# Designing a minibinder for a bacterial GatB/YqeY domain-containing protein

The target is a bacterial GatB/YqeY domain-containing protein.

Target sequence: MAIGEKIGKDIIEAMKARDSFRTETLRMVKSALKSKEIDKREALTESEELAVLQTMVKQRKDAAEQFAKGNRPELAQKEQDEIKMLEAYMPKTASEEEIRAVVQGALHTMANDGAKPGPKDMGPAMRVVQQRIMADGLHVDNKLVSSIVKEELAK

Starting binder: SNLSPEERAAQERRDRAAAKMIRAIIQVVKDNPDKAGTADMKELKRLAQKVVPDEISDAQLHRLNRLVNKFGKKKTRELFLAAMEEFLA

Computed backbone of the complex, before any changes:
Amino acid sequence: MAIGEKIGKDIIEAMKARDSFRTETLRMVKSALKSKEIDKREALTESEELAVLQTMVKQRKDAAEQFAKGNRPELAQKEQDEIKMLEAYMPKTASEEEIRAVVQGALHTMANDGAKPGPKDMGPAMRVVQQRIMADGLHVDNKLVSSIVKEELAK
Amino acid sequence: SNLSPEERAAQERRDRAAAKMIRAIIQVVKDNPDKAGTADMKELKRLAQKVVPDEISDAQLHRLNRLVNKFGKKKTRELFLAAMEEFLA
């Protein structure tokens, strides 16, 4: 329960600093974690805490888009500010270099098991790459992963 | 701006509540892909678009809540209702 404990301490510090925006945002995280814990009827694992944060980030990205479309850029910015705050509790997204290394390793393994993979192997390649990403515990931009796999298959 | 401190606080309250409502509505839409294009879902989206610029009437907001209740999961309905009450307070 490492994320939830840090949130609790950070709420107290935000209150002492009179940072109402941070206080309210972190309280929403605490509430979401508690709600999930109630549904599970057990303490959350760190992986489950992270999943809650990921959902909250996605919700805010979608809301920011709606506020921008509706000519409320100040509200879209507030959503983005919350996203930055949430992301501080999450592992960093893997860099392009890290993703490329994983993709190259996956394609090398596939080549050893048969013919060198090419562009028509996009589906199987993506499955192997995603399995490695999951096994390594990497946090990735899926669009970037797809782009890099496509690039590497064309070599 | 020329808003009094009280008026500024009220607008901030409405803006925070609007964000919570919009996030809940997005979840309702995502949870009901099979109902995309229905009249009720189109009305829900139309009313939600009035929340964004703060151009929704109280009657329209209550109608939006009824649509959220029709399609939303329990937690989403509860979050929307709380946000609506904050917005109207």

All structures and outcomes here are computed predictions, with nothing measured in the lab.

## 1. R23V and K30P

R23V with K30P versus the starting design: a large advantage in predicted binding to the starting design.

In the binder's first helix, R23 forms a salt bridge with target E79 and packs against Q59 and R60, despite sharing R60's charge. Binder K30 pairs with target D62, close to the like-charged K58. The variant cannot be placed confidently on the target. Valine removes the arginine's reach and charge, and proline can disrupt a helix, so either could be responsible.

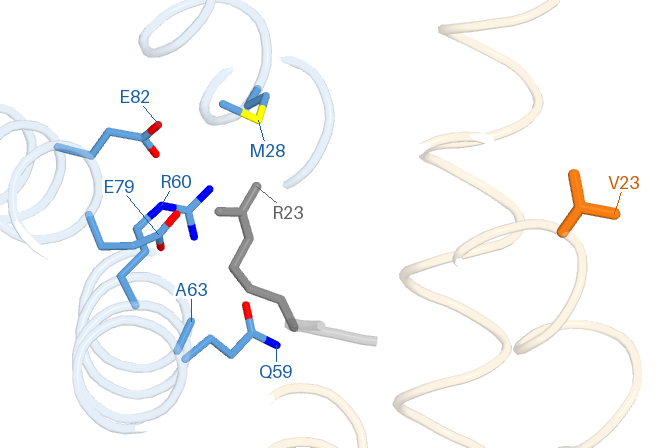
R23V overlaid on the earlier pose near target Q59, R60 and E79, with the old side chain gray, the new one orange and target residues blue. The close-ups each come from a single predicted structure, whose polar contacts are dashed; the text counts only contacts that most of the models share.

## 2. R23N

The predicted outcome of R23N is a large loss of binding.

No reliable pose emerges, and this time the change at binder position 23 stands alone. Asparagine is polar but short and neutral, so it probably can neither replace the salt bridge to target E79 nor pack along Q59 and R60.

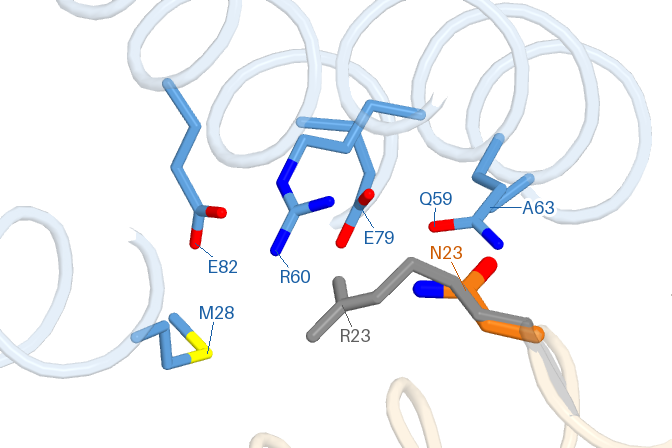
R23N overlaid on the earlier pose, with target Q59, R60, E79 and E82.

## 3. E85R

For E85R, predicted binding to the target is higher.

Binder position 85, in the fourth helix, has no consistent target contact as either glutamate or arginine, so contacts do not explain the gain. An indirect effect of the charge reversal is possible. This candidate becomes the current lead.

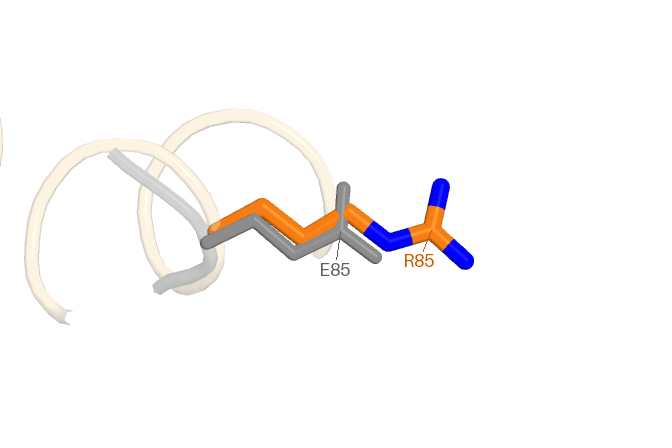
E85R, with no target residue close enough to draw.

## 4. L44M

Computationally, the binder carrying L44M binds comparably to the current lead.

Neither residue makes steady contact with the target from this spot in the binder's second helix. Exchanging similarly sized hydrophobic side chains probably disturbs little. The lead keeps L44.

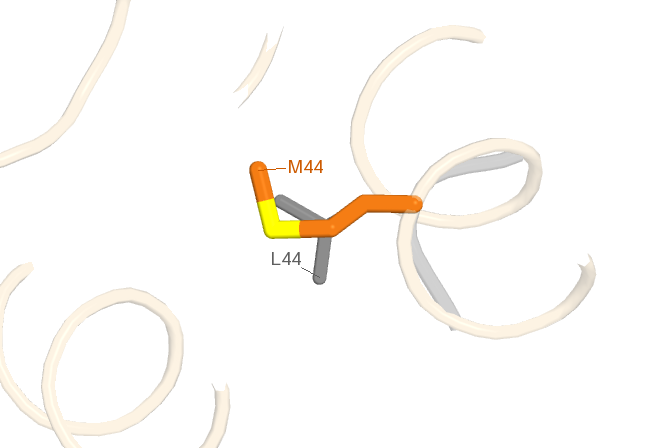
L44M, with no target residue within drawing range.

## 5. A19P and I26W

According to the prediction, A19P with I26W makes the binder much worse at holding the target.

Both sites lie on the binder's first helix, where A19 rests against target F67 and I26 against target D62 and A63. The variant has no dependable pose. Proline may kink the helix and tryptophan may crowd the contact, but their effects cannot be separated.

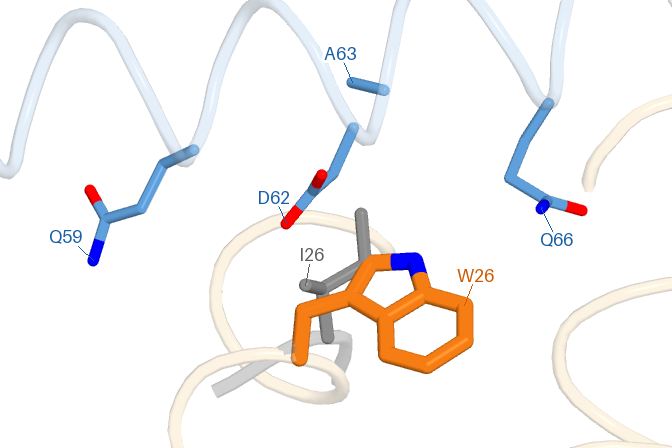
I26W beside target Q59, D62, A63 and Q66.

## 6. H62F

H62F versus the current lead: a tie in predicted binding.

This position in the binder's third helix makes no lasting target contact before or after. The more hydrophobic ring apparently finds nothing on the target to pack against, and H62 stays.

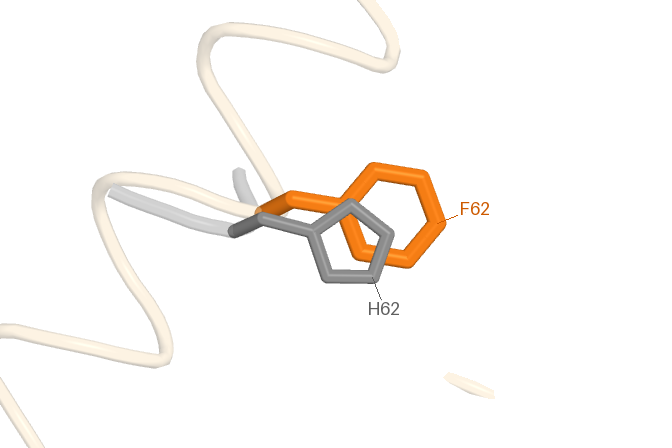
H62F, with no target residue near enough to show.

## 7. R23N

The computed outcome of R23N, now on the lead carrying E85R, is again a large loss of binding.

Binder R23 bridges to target E79 and lies against Q59 and R60, whereas asparagine leaves the pose uncertain. E85R does not compensate, which strengthens the case for a long, positive side chain here.

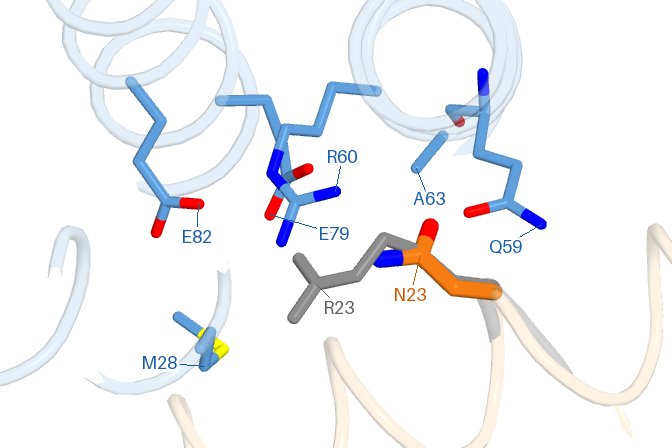
R23N superimposed on the earlier pose, among target M28, Q59, R60, A63, E79 and E82.

## 8. I22Q and P53K

For I22Q with P53K, predicted binding is steady.

Binder I22 packs against target A63 and F67, while glutamine only brushes these and Q66. In a binder loop, P53 grazes target R72, and its lysine replacement rests on target G70. Binder V52 loses its own contact with G70, and binder D15 comes near the like-charged target E74. Gains and losses may cancel, or each may matter little. Neither substitution is kept.

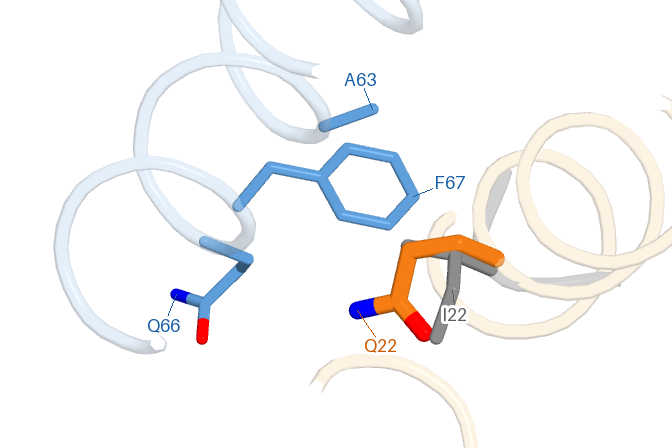
I22Q beside target A63, Q66 and F67.

## 9. A18R and R23H

In the prediction, the binder carrying A18R and R23H binds far less favorably than the current lead.

A18, in the binder's first helix, only lightly touches target F67, and R23 supplies the salt bridge to target E79. No convincing pose is found for the variant. Histidine is shorter than arginine and mostly neutral, so the loss fits the earlier changes at position 23, though the added bulk at 18 could also contribute.

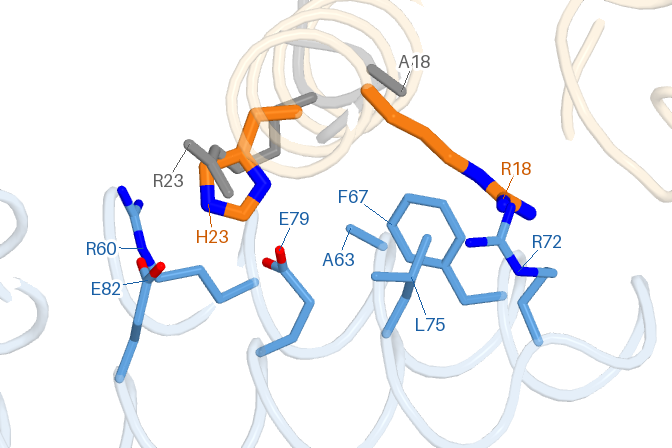
R23H and A18R overlaid on the earlier pose, near target R60, F67, R72 and E79.

## 10. I22F

I22F is predicted to make the binder much worse at holding the target.

Binder I22 sits against target A63 and F67, and with phenylalanine the complex has no trustworthy pose. Glutamine was tolerated here alongside P53K, so shape seems to matter more than hydrophobicity. A broad, rigid ring may not fit where a slimmer side chain does.

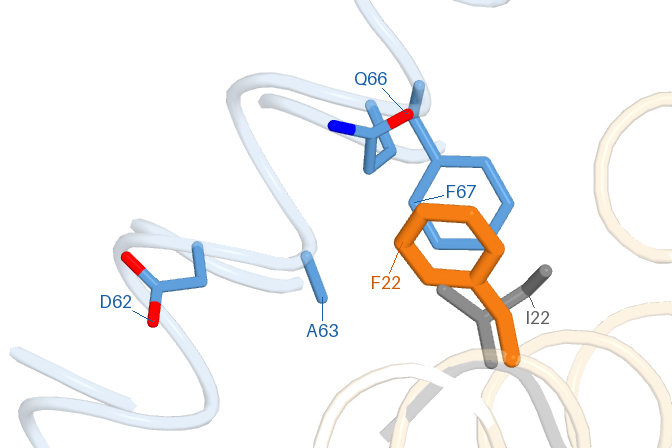
I22F overlaid on the earlier pose, with target D62, A63, Q66 and F67.

## 11. A17G and K30A

A17G with K30A versus the current lead: the advantage in predicted binding goes to the variant.

Position 17 in the binder's first helix has no steady target contact either way. Binder K30, which paired with target D62 at the start, only skims K58 and D62 in the current lead, and alanine gives up that touch. Binder I26 gains packing against target Q59, while binder V52 loses it against target G70.

Removing a positive charge near target K58 may help, but neither substitution is tested alone. The result does show that the lysine is dispensable in this setting. Both substitutions join E85R in the new lead.

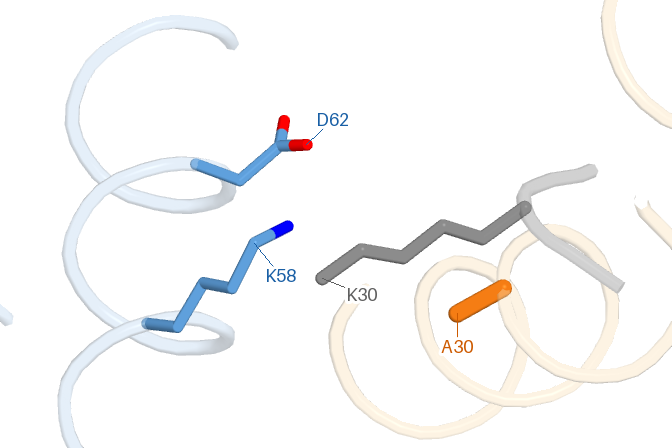
K30A near target K58 and D62.

## 12. D15F and R23W

The modelled outcome of D15F with R23W is a large loss of binding.

In the lead's first helix, D15 forms a salt bridge with target R72 and packs against L75, while R23 now bridges to target E79 and E82 and lies against R60. The variant docks differently: binder F15 still touches target L75, but binder W23 rests on target A63, Q66 and F67. Aromatic packing apparently cannot replace the lost charge pairs, although the share due to each substitution is unknown.

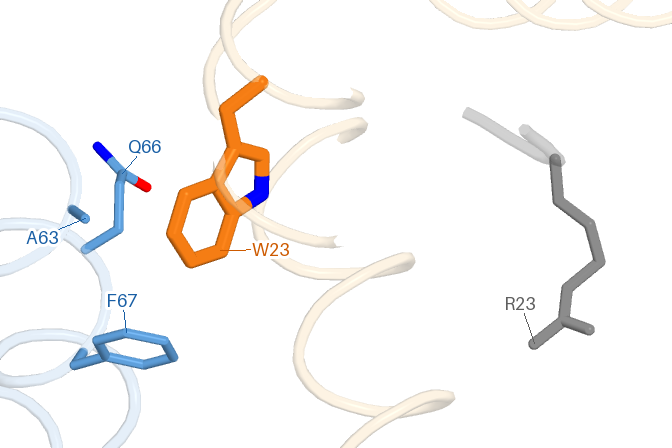
R23W with the old binder overlaid on the new pose, beside target A63, Q66 and F67.

## 13. D15G and Q27I

For D15G with Q27I, computed binding is much lower.

Binder D15 engages target R72 and L75, and binder Q27, farther along the same helix, hydrogen-bonds to target Q59. The variant's placement is uncertain. Glycine removes the charge and may loosen the helix, while isoleucine's side chain cannot form a hydrogen bond. Either or both could explain the drop.

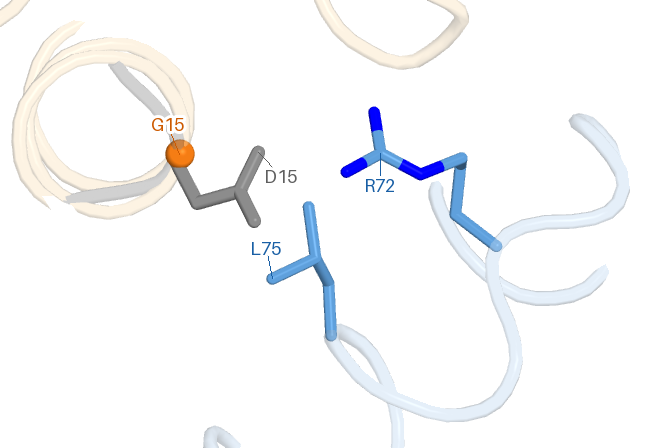
D15G overlaid on the earlier pose, with target R72 and L75.

## 14. K75T

Computationally, the binder carrying K75T binds far more weakly than the current lead.

K75, in the binder's fourth helix, packs against target S35, and threonine yields no reliable pose. Its short, branched side chain may fail to reach the target or may suit the helix poorly. The loss is large for so modest a contact, so the explanation is tentative.

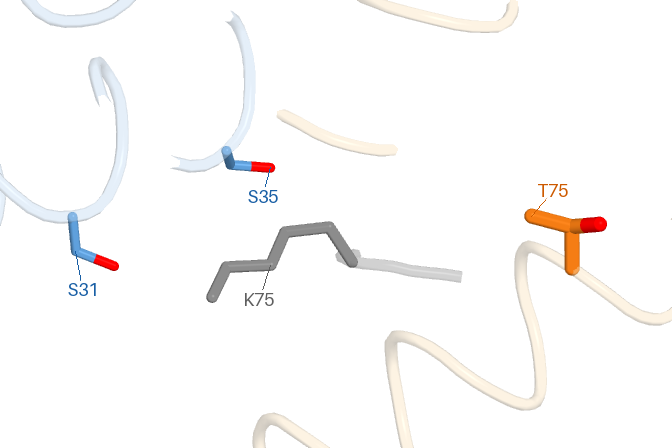
K75T overlaid on the earlier pose, near target S31 and S35.

## 15. K70I

According to the prediction, K70I leaves the binder much less able to hold the target.

K70, in the binder's third helix, has no steady target contact, yet the variant cannot be docked with confidence. Contacts do not account for this, and an effect on the binder's own fold is only a guess. The lead keeps K70.

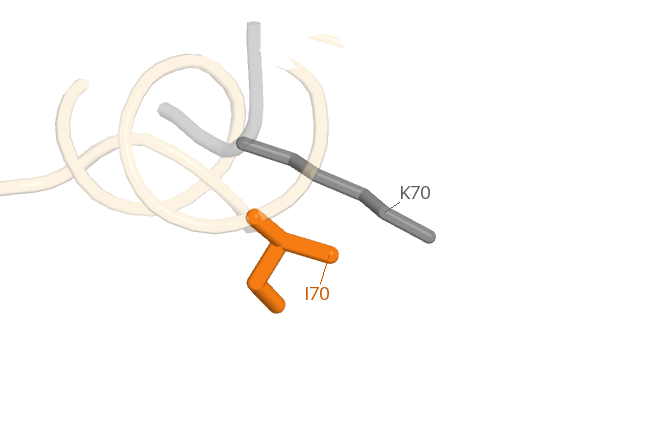
K70I, with no target residue close enough to draw.

## The final design

The best design carries A17G, K30A and E85R. It has a confidently modelled interface and is predicted to bind better than the starting design.

Final binder: SNLSPEERAAQERRDRGAAKMIRAIIQVVADNPDKAGTADMKELKRLAQKVVPDEISDAQLHRLNRLVNKFGKKKTRELFLAAMREFLA

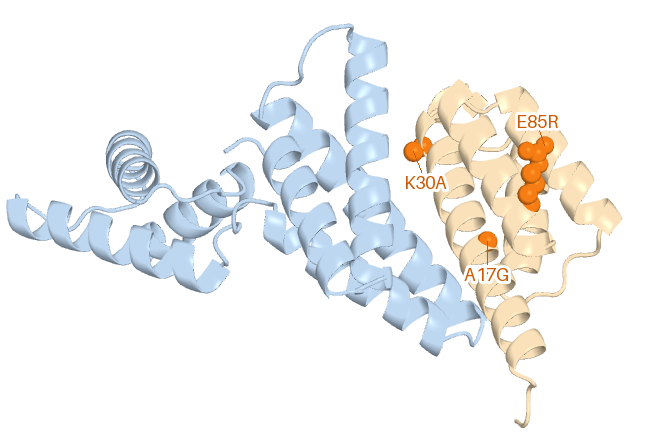
The final complex, with the target pale blue, the binder pale orange and side chains that differ from the start shown as orange spheres.

## What this target wants from a binder

The predictions favor a binder whose first helix combines charge pairs with compact packing. The clearest preference is for arginine at binder position 23, reaching target E79 and E82; every candidate replacing it fares far worse. Binder D15 offers an acidic partner to target R72, binder K20 a basic partner to target E24, and binder Q27 a hydrogen bond to target Q59. D15 and Q27 are changed only in paired substitutions and K20 is untested, so their individual importance is less certain.

For packing, the models favor small or aliphatic side chains at binder positions 19, 22 and 26, against the target surface formed by Q59, D62, A63 and F67. Binder V52 adds packing on target Q66 and F67 and a backbone hydrogen bond to R72. Lysine is preferred over threonine at binder position 75, beside target S35.

The predictions argue against an aromatic ring at binder position 22 and, less conclusively, against tryptophan at 26 or proline within the first helix. They also caution against treating positions without target contacts as free to change: L44M and H62F are neutral, but E85R raises predicted binding and K70I sharply lowers it.